# Editing an antibody Fv against ChrR

The target is the transcription negative regulator ChrR from unclassified Candidatus Rokubacteria, or possibly one domain of it.

Target sequence: MTTPRSLFVDVASRPWQERRPGIHWKVLWEEGDRRAVLMRYAPGASIPRHRHLGDEQIFVLEGSVTDDTGTCTRGNYARRPPGCVHSVVSHDGALVLALMTGGTEPVETVAHGARDG

Starting Fv, numbered sequentially along each chain: VH: QVQLVQSGAEVKKPGASVKVSCKASGYTFTLYAISWVRQAPGQGLEWMGWISASYGKTNYAQKLQGRVTMTTDTSTSTAYMELRSLRSDDTAVYYCARLGNDFDYFLDLWGRGTLVTVSS VL: DIQMTQSPSSVSASVGDRVTITCRASQGIETDLAWYQQKPGKAPKLLIYAASILQSGVPSRFSGSGSGTDFTLTISSLQPEDFATYYCQQYVNTSSTFGGGTKVEIK

Co-folded model of the target and the binder:
Amino acid sequence: MTTPRSLFVDVASRPWQERRPGIHWKVLWEEGDRRAVLMRYAPGASIPRHRHLGDEQIFVLEGSVTDDTGTCTRGNYARRPPGCVHSVVSHDGALVLALMTGGTEPVETVAHGARDG
Amino acid sequence: QVQLVQSGAEVKKPGASVKVSCKASGYTFTLYAISWVRQAPGQGLEWMGWISASYGKTNYAQKLQGRVTMTTDTSTSTAYMELRSLRSDDTAVYYCARLGNDFDYFLDLWGRGTLVTVSS
Amino acid sequence: DIQMTQSPSSVSASVGDRVTITCRASQGIETDLAWYQQKPGKAPKLLIYAASILQSGVPSRFSGSGSGTDFTLTISSLQPEDFATYYCQQYVNTSSTFGGGTKVEIK
């Protein structure tokens, strides 16, 4: 094994990949279950309700992202700890750096059904 | 080698219960949920439900609510599906399958299936 | 509950033919749709997810398209090993449904 070295990434050279309607991302690096991605939300783009299996840390570079507990705006940070359940929308669009461990899974249906939200 | 290994075929009487096991190997079990899908002879695929390997949360098909229990044992990387009050129309091949874990919940890894026959 | 209507229920085709299979959702599912291939006596195998993304190791003759309610699986040039039943699956939310299947028979 050689000594670990810094990874420098030319972000502009990485391709955008569509992940969902209105959501694109670039994988900056990936190792096992850990990765860093740059996410781009078009206005109104959303991610359905999900549970994080590991830690997700985000830093908002442009615009904002909103979940049911708050909004993270440009220059600010949010952390989704393991087990966190939420949906995400970007009303006006966003550019977000995300550091993720593990992945996501769907959320179980509540026995009496969800209330209108 | 990444795989899901299921328990062997079962023959049951109506009214009995069956518990099928699904042992994962070659990947980190707690990073993926497990879904169960069954297929009656000559018929299509029927989703039964899924279970979170990390948190034990479950969601069952409405048709099976009250008759099915899904569990996991993280120490053995094994998922279980128990179906109670069996009827002849529960005769099927029962598959376990691994859910995608990156916002898309397709079934990318399947067990070979377990034939459960329910007959008088 | 989101119903998935698959058509045709079966198709007979020759090696080299272009085969198109459709799947229609009873309500919008964006791109949360997968396609599976199942050969007799075997477990299903994932071909396509997110409506159009080819799973690793799947031949490029398979392609998927669509969003919202209407989706298509295309085999651009049918091969002998493509004789199988094909299923679509929606995975929009906490539950899932499969289409009824399309059996592709090689004439």

Every structure and effect described here comes from a computer prediction of the interface, not from measurement.

## VH Asp104→Asn + VH Tyr105→Trp + VL Val92→Phe

What happens when CDR-H3 loses a charge and both CDR3 loops gain aromatic bulk?

Prediction: This mutant stabilizes the complex and becomes the best design so far. VH Asn104 trades a salt bridge to target Arg19 for hydrogen bonds to that residue's backbone and to Arg20. VH Trp105 keeps the tyrosine's contacts with target Thr104, Glu105 and Pro106, while adding Pro48, His50 and the Thr104 backbone. VL position 92 makes no lasting contact either way, so CDR-H3 probably supplies the gain.

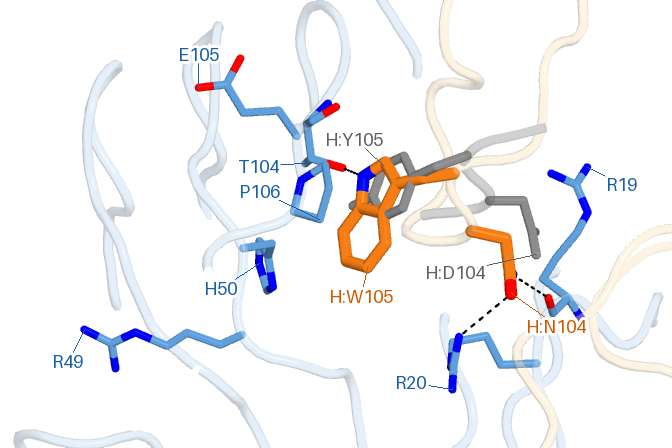
VH Tyr105→Trp + VH Asp104→Asn near target Arg19, Arg20, His50 and Thr104, with old side chains gray, new ones orange and target residues blue. Throughout, dashed lines are the polar contacts of just the one model drawn; the discussion ignores those that don't recur across predictions.

## VH Gly100→His + VH Phe103→Leu + VL Thr94→Tyr

Does it matter where the CDR3 loops carry their rings?

Prediction: Stability is about the same, and the edits are dropped. VH His100 adds a hydrogen bond to target Arg19, but VH Leu103 loses the phenylalanine's packing against target His50, His52, Met100 and Thr104. VL Tyr94 lacks the threonine's hydrogen bonds to target Glu108. Gains and losses may cancel.

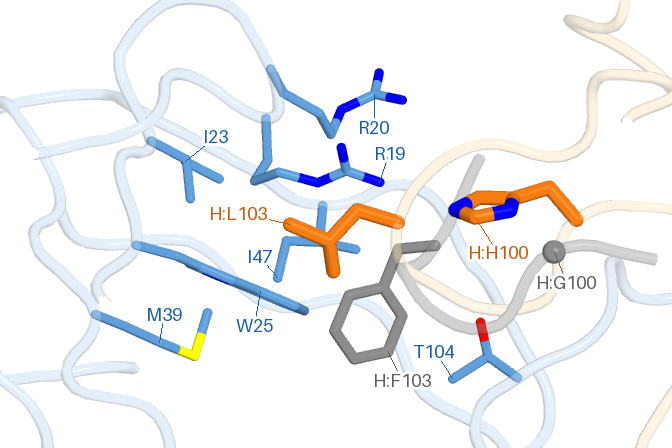
VH Phe103→Leu + VH Gly100→His beside target Arg19, Trp25 and Ile47.

## VH Phe103→Ile + VL Ile53→Thr

How about a branched side chain in CDR-H3 and a polar one in CDR-L2?

Prediction: Little changes, so neither edit is kept. VH Ile103 retains target Trp25 and Ile47 but, like leucine, misses the histidines. VL Thr53 swaps packing against target Glu18 and Arg19 for contact with Gln17 and a hydrogen bond to the Glu18 backbone. VH position 103 seems to accept several hydrophobic shapes.

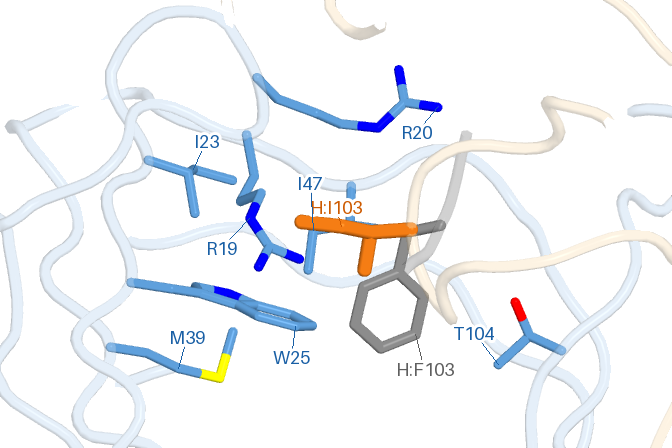
VH Phe103→Ile beside target Arg20, Trp25 and Ile47.

## VH Tyr27→Arg + VL Asn93→Gly

What follows from adding a charge to CDR-H1 and removing a side chain from CDR-L3?

Prediction: The effect is roughly neutral, and the edits are set aside. VH Tyr27 only grazes target Asp33, and arginine finds no lasting partner. VL position 93 just brushes target Pro106 with either residue. Such peripheral positions probably have little to lose.

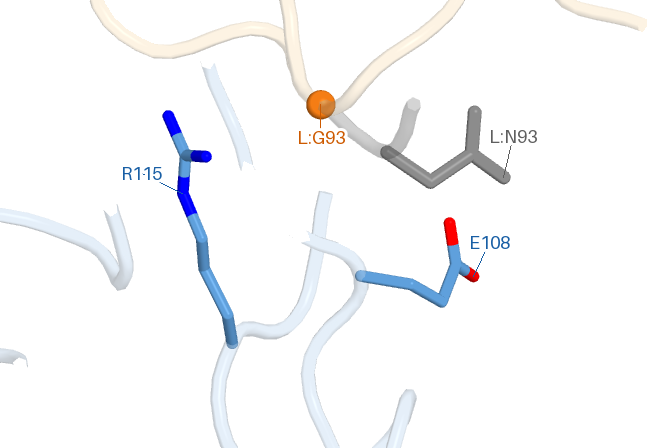
VL Asn93→Gly near target Glu108 and Arg115.

## VH Thr30→Asn + VH Trp105→Thr

Can CDR-H3 make do with a small residue, alongside a polar swap in CDR-H1?

Prediction: The pair destabilizes the complex and is discarded. VH Thr105 reaches only target Pro106, giving up the tryptophan's packing against Pro48, His50 and Glu105 and its hydrogen bonds to Thr104. VH position 30 skims target Leu53 before and after, making the missing ring the likelier cause.

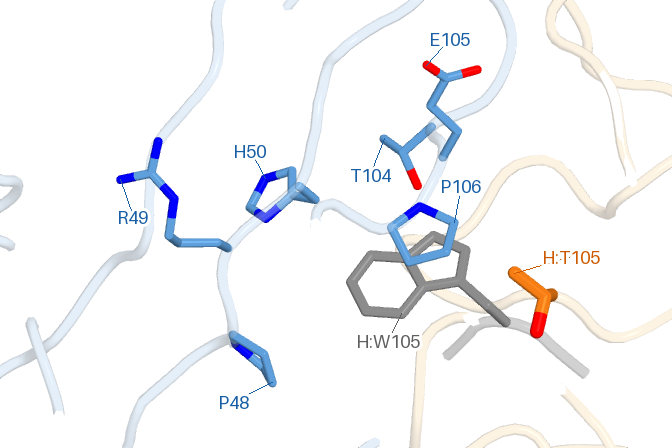
VH Trp105→Thr beside target Pro48, His50, Thr104 and Pro106.

## VH Thr28→Lys + VL Asp32→Glu

Do longer, charged side chains in the CDR1 loops make a difference?

Prediction: The complex is about as stable as before, and the best design so far stands. VL Glu32 keeps the salt bridge to target Arg20 and also reaches Arg115. VH Lys28 retains a backbone hydrogen bond to target Asp33 but loses the threonine's side-chain bond, while VH Asn104 lets go of target Arg20. These losses may offset the added charge pairing.

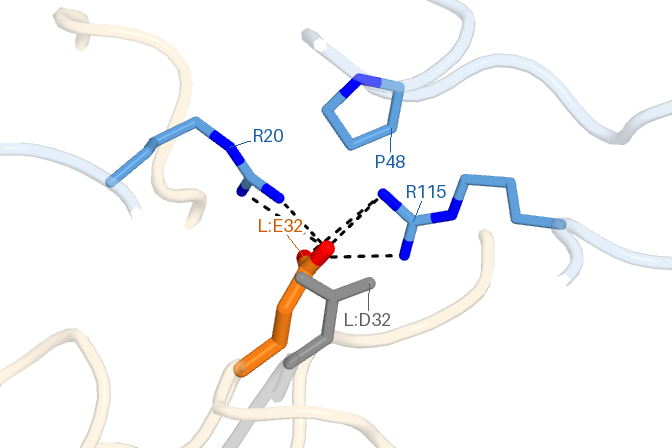
VL Asp32→Glu near target Arg20 and Arg115.

## VH Ala33→Tyr + VH Trp105→Pro

What if CDR-H1 gains an aromatic ring while CDR-H3 takes a proline?

Prediction: The complex is strongly destabilized, and both edits are left behind. The binder cannot be placed reliably, so its new contacts are unknown. Proline removes the tryptophan's broad surface and restricts the backbone. Tyrosine may also crowd a spot where VH Ala33 lightly meets target Leu53 and Glu105.

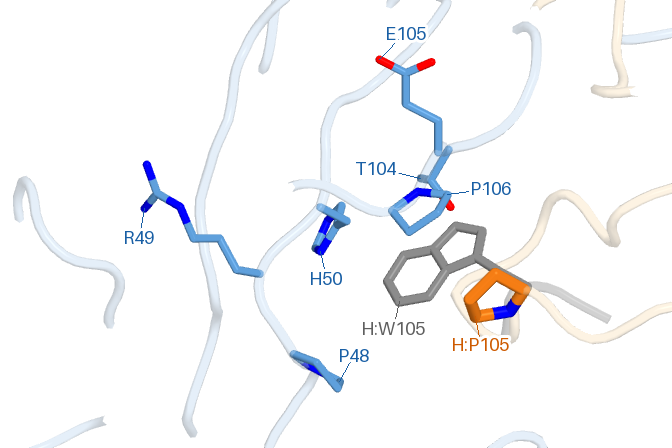
VH Trp105→Pro with target Pro48, His50, Thr104 and Pro106.

## VH Asp102→Val + VH Asn104→Gln

How does CDR-H3 respond to a hydrophobic replacement and a longer amide?

Prediction: Together they destabilize the complex and are not retained. VH Val102 keeps contact with target Trp25 and adds Met100, but cannot form the aspartate's salt bridge to Arg19. VH Gln104 still bonds to the target Arg19 backbone, yet misses Arg20. Either loss could matter.

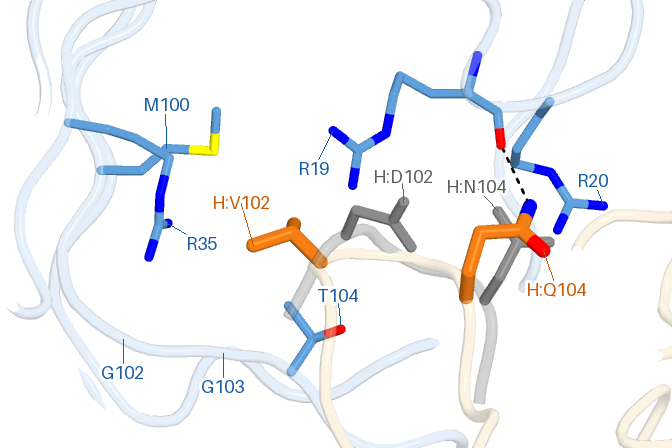
VH Asp102→Val + VH Asn104→Gln near target Arg19, Arg20 and Met100.

## VH Thr28→Arg + VH Asn104→Gln

And if the same glutamine comes with an arginine in CDR-H1?

Prediction: This mutant also destabilizes the complex and is dropped. VH Arg28 replaces hydrogen bonds to target Asp33 with a salt bridge, and VH Gln104 again misses target Arg20. The shared glutamine is the natural suspect, perhaps being too long. However, earlier neutral mutants lose the same Arg20 bond, so that loss is not a full explanation.

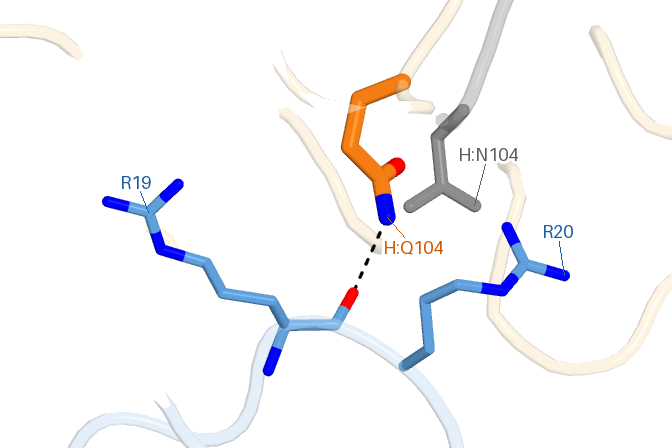
VH Asn104→Gln beside target Arg19 and Arg20.

## VH Leu99→Pro + VL Tyr49→Arg

What do a proline at the base of CDR-H3 and a framework arginine do?

Prediction: They destabilize the complex sharply, and neither is kept. VL Tyr49 lies against target Arg19, so arginine there brings positive charges together and probably causes repulsion. VH Pro99 loses a faint contact with target Pro106 and may distort the loop as well.

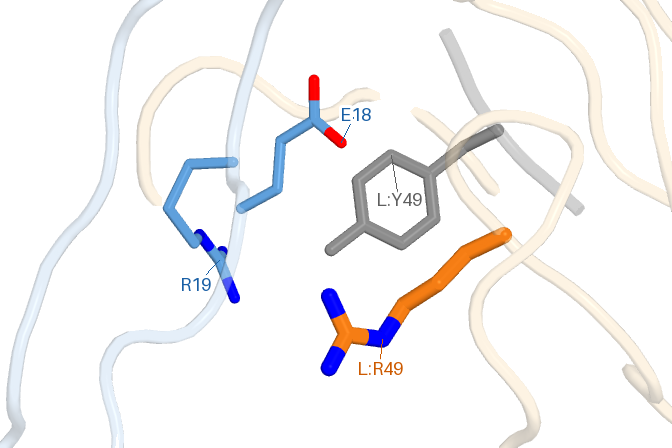
VL Tyr49→Arg beside target Glu18 and Arg19.

## VH Ser54→Gly + VL Tyr49→Phe

What comes of removing hydroxyl groups from CDR-H2 and the VL framework?

Prediction: The pair stabilizes the complex, giving a new best design so far. VL Phe49 rests against target Arg19 just as tyrosine does. VH position 54 has no persistent contact, though neighboring VH Tyr55 gains a hydrogen bond to the target Pro82 backbone. Glycine may let the loop settle differently, but the credit cannot be divided.

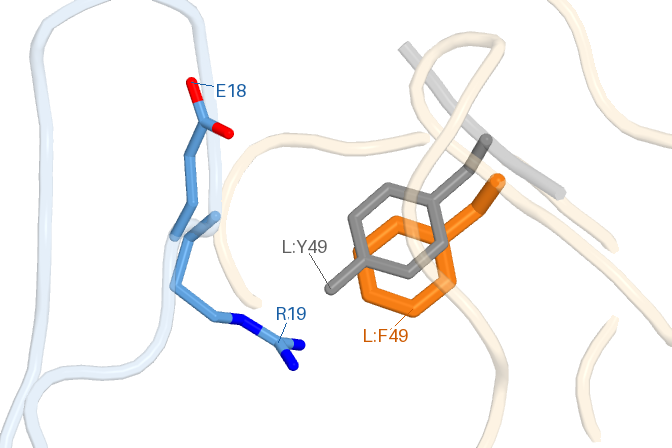
VL Tyr49→Phe beside target Glu18 and Arg19.

## VH Trp50→Val + VH Phe106→Tyr

What if CDR-H2 gives up a large ring and CDR-H3 gains a hydroxyl?

Prediction: These edits stabilize the complex and join the best design so far. VH Val50 loses the tryptophan's packing against target Glu105 and Pro106, and VH Tyr106 only brushes target Arg19, so direct contacts do not explain the gain. CDR-H3 may sit better: VH Asn101 gains a hydrogen bond to target Arg35, and VH Asp102 and VH Phe103 add packing against target Arg19 and Met100, respectively.

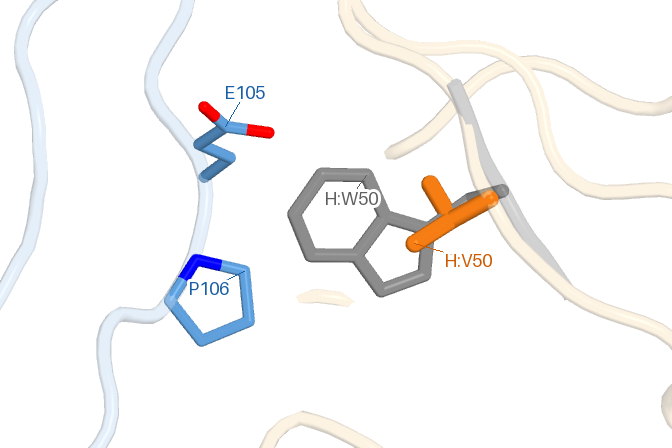
VH Trp50→Val near target Glu105 and Pro106.

## VH Ala33→Tyr + VH Asn101→Asp + VH Trp105→Pro

How does the earlier tyrosine and proline pair fare with an extra acid in CDR-H3?

Prediction: The mutant greatly destabilizes the complex and is discarded. Again, no reliable binding arrangement emerges. Aspartate could in principle pair with target Arg35, which VH Asn101 contacts, but the other edits already cause a comparable loss without it, so its own effect is unknown.

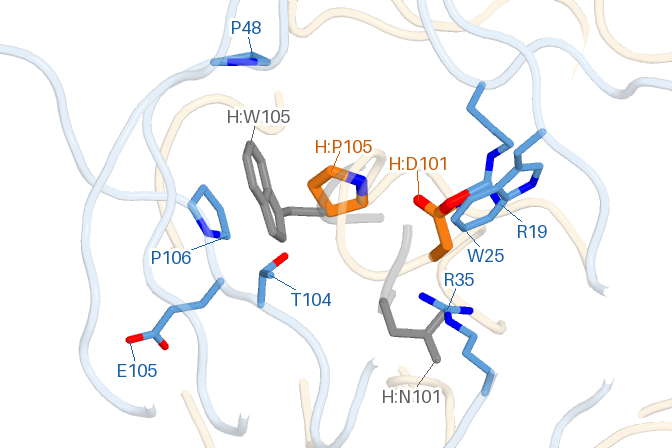
VH Asn101→Asp + VH Trp105→Pro with target Arg35, Thr104 and Pro106.

## VL Ala50→Glu + VL Ile53→Tyr + VL Thr94→Met

What happens when CDR-L2 and CDR-L3 take larger side chains?

Prediction: The combination destabilizes the complex and is not carried forward. VL Glu50 forms a salt bridge with target Arg20, and VL Tyr53 adds a hydrogen bond to target Glu18. VL Met94 loses the hydrogen bonds to target Glu108, but so does tyrosine in an earlier neutral mutant. The contacts leave this outcome unexplained.

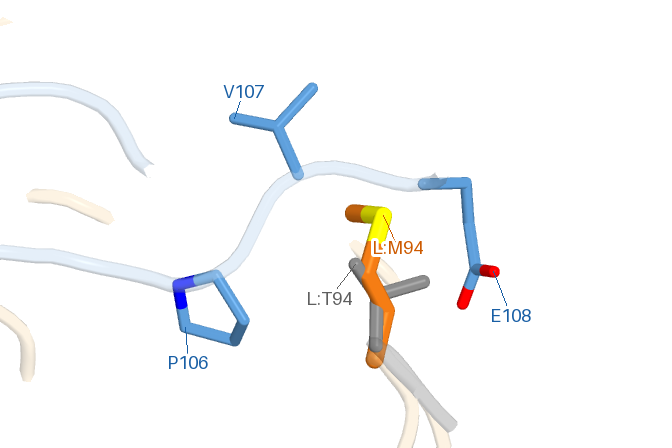
VL Thr94→Met beside target Pro106, Val107 and Glu108.

## What ChrR wants from a binder

The best design overall carries VH Trp50→Val + VH Ser54→Gly + VH Asp104→Asn + VH Tyr105→Trp + VH Phe106→Tyr + VL Tyr49→Phe + VL Val92→Phe. Its interface is confidently modelled, and its complex is predicted to be far more stable than the starting one.

Final sequence: VH: QVQLVQSGAEVKKPGASVKVSCKASGYTFTLYAISWVRQAPGQGLEWMGVISAGYGKTNYAQKLQGRVTMTTDTSTSTAYMELRSLRSDDTAVYYCARLGNDFNWYLDLWGRGTLVTVSS VL: DIQMTQSPSSVSASVGDRVTITCRASQGIETDLAWYQQKPGKAPKLLIFAASILQSGVPSRFSGSGSGTDFTLTISSLQPEDFATYYCQQYFNTSSTFGGGTKVEIK

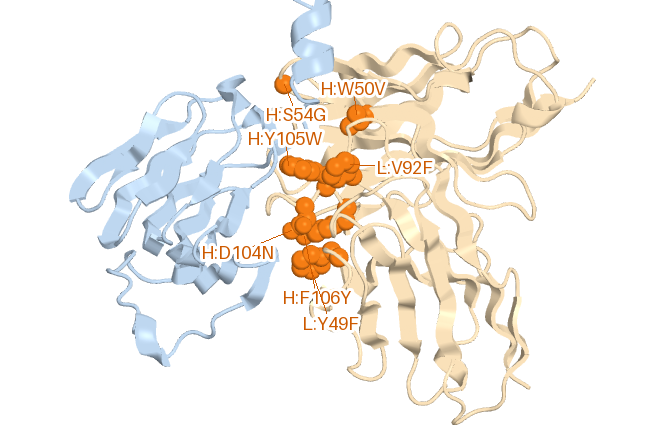
The whole final complex, with the target pale blue, the binder pale orange and side chains that differ from the start as orange spheres.

The predictions favor an interface centered on CDR-H3. They prefer a large aromatic at VH 105 against target Pro48, His50 and Thr104 to Pro106, and a hydrophobic residue at VH 103 against target Trp25 and Ile47. Around target Arg19 and Arg20, they favor a short amide at VH 104, acids at VH 102 and VL 32, and an uncharged ring at VL 49. VH Asn101 meets target Arg35, while VH Thr28, VH Tyr55 and VL Thr94 supply hydrogen bonds at the edges.

They disfavor mutants with a small residue at VH 105, glutamine at VH 104, proline at VH 99 or 105, or a positive charge at VL 49, though each is seen only alongside other edits. Extra salt bridges do not by themselves guarantee a predicted gain.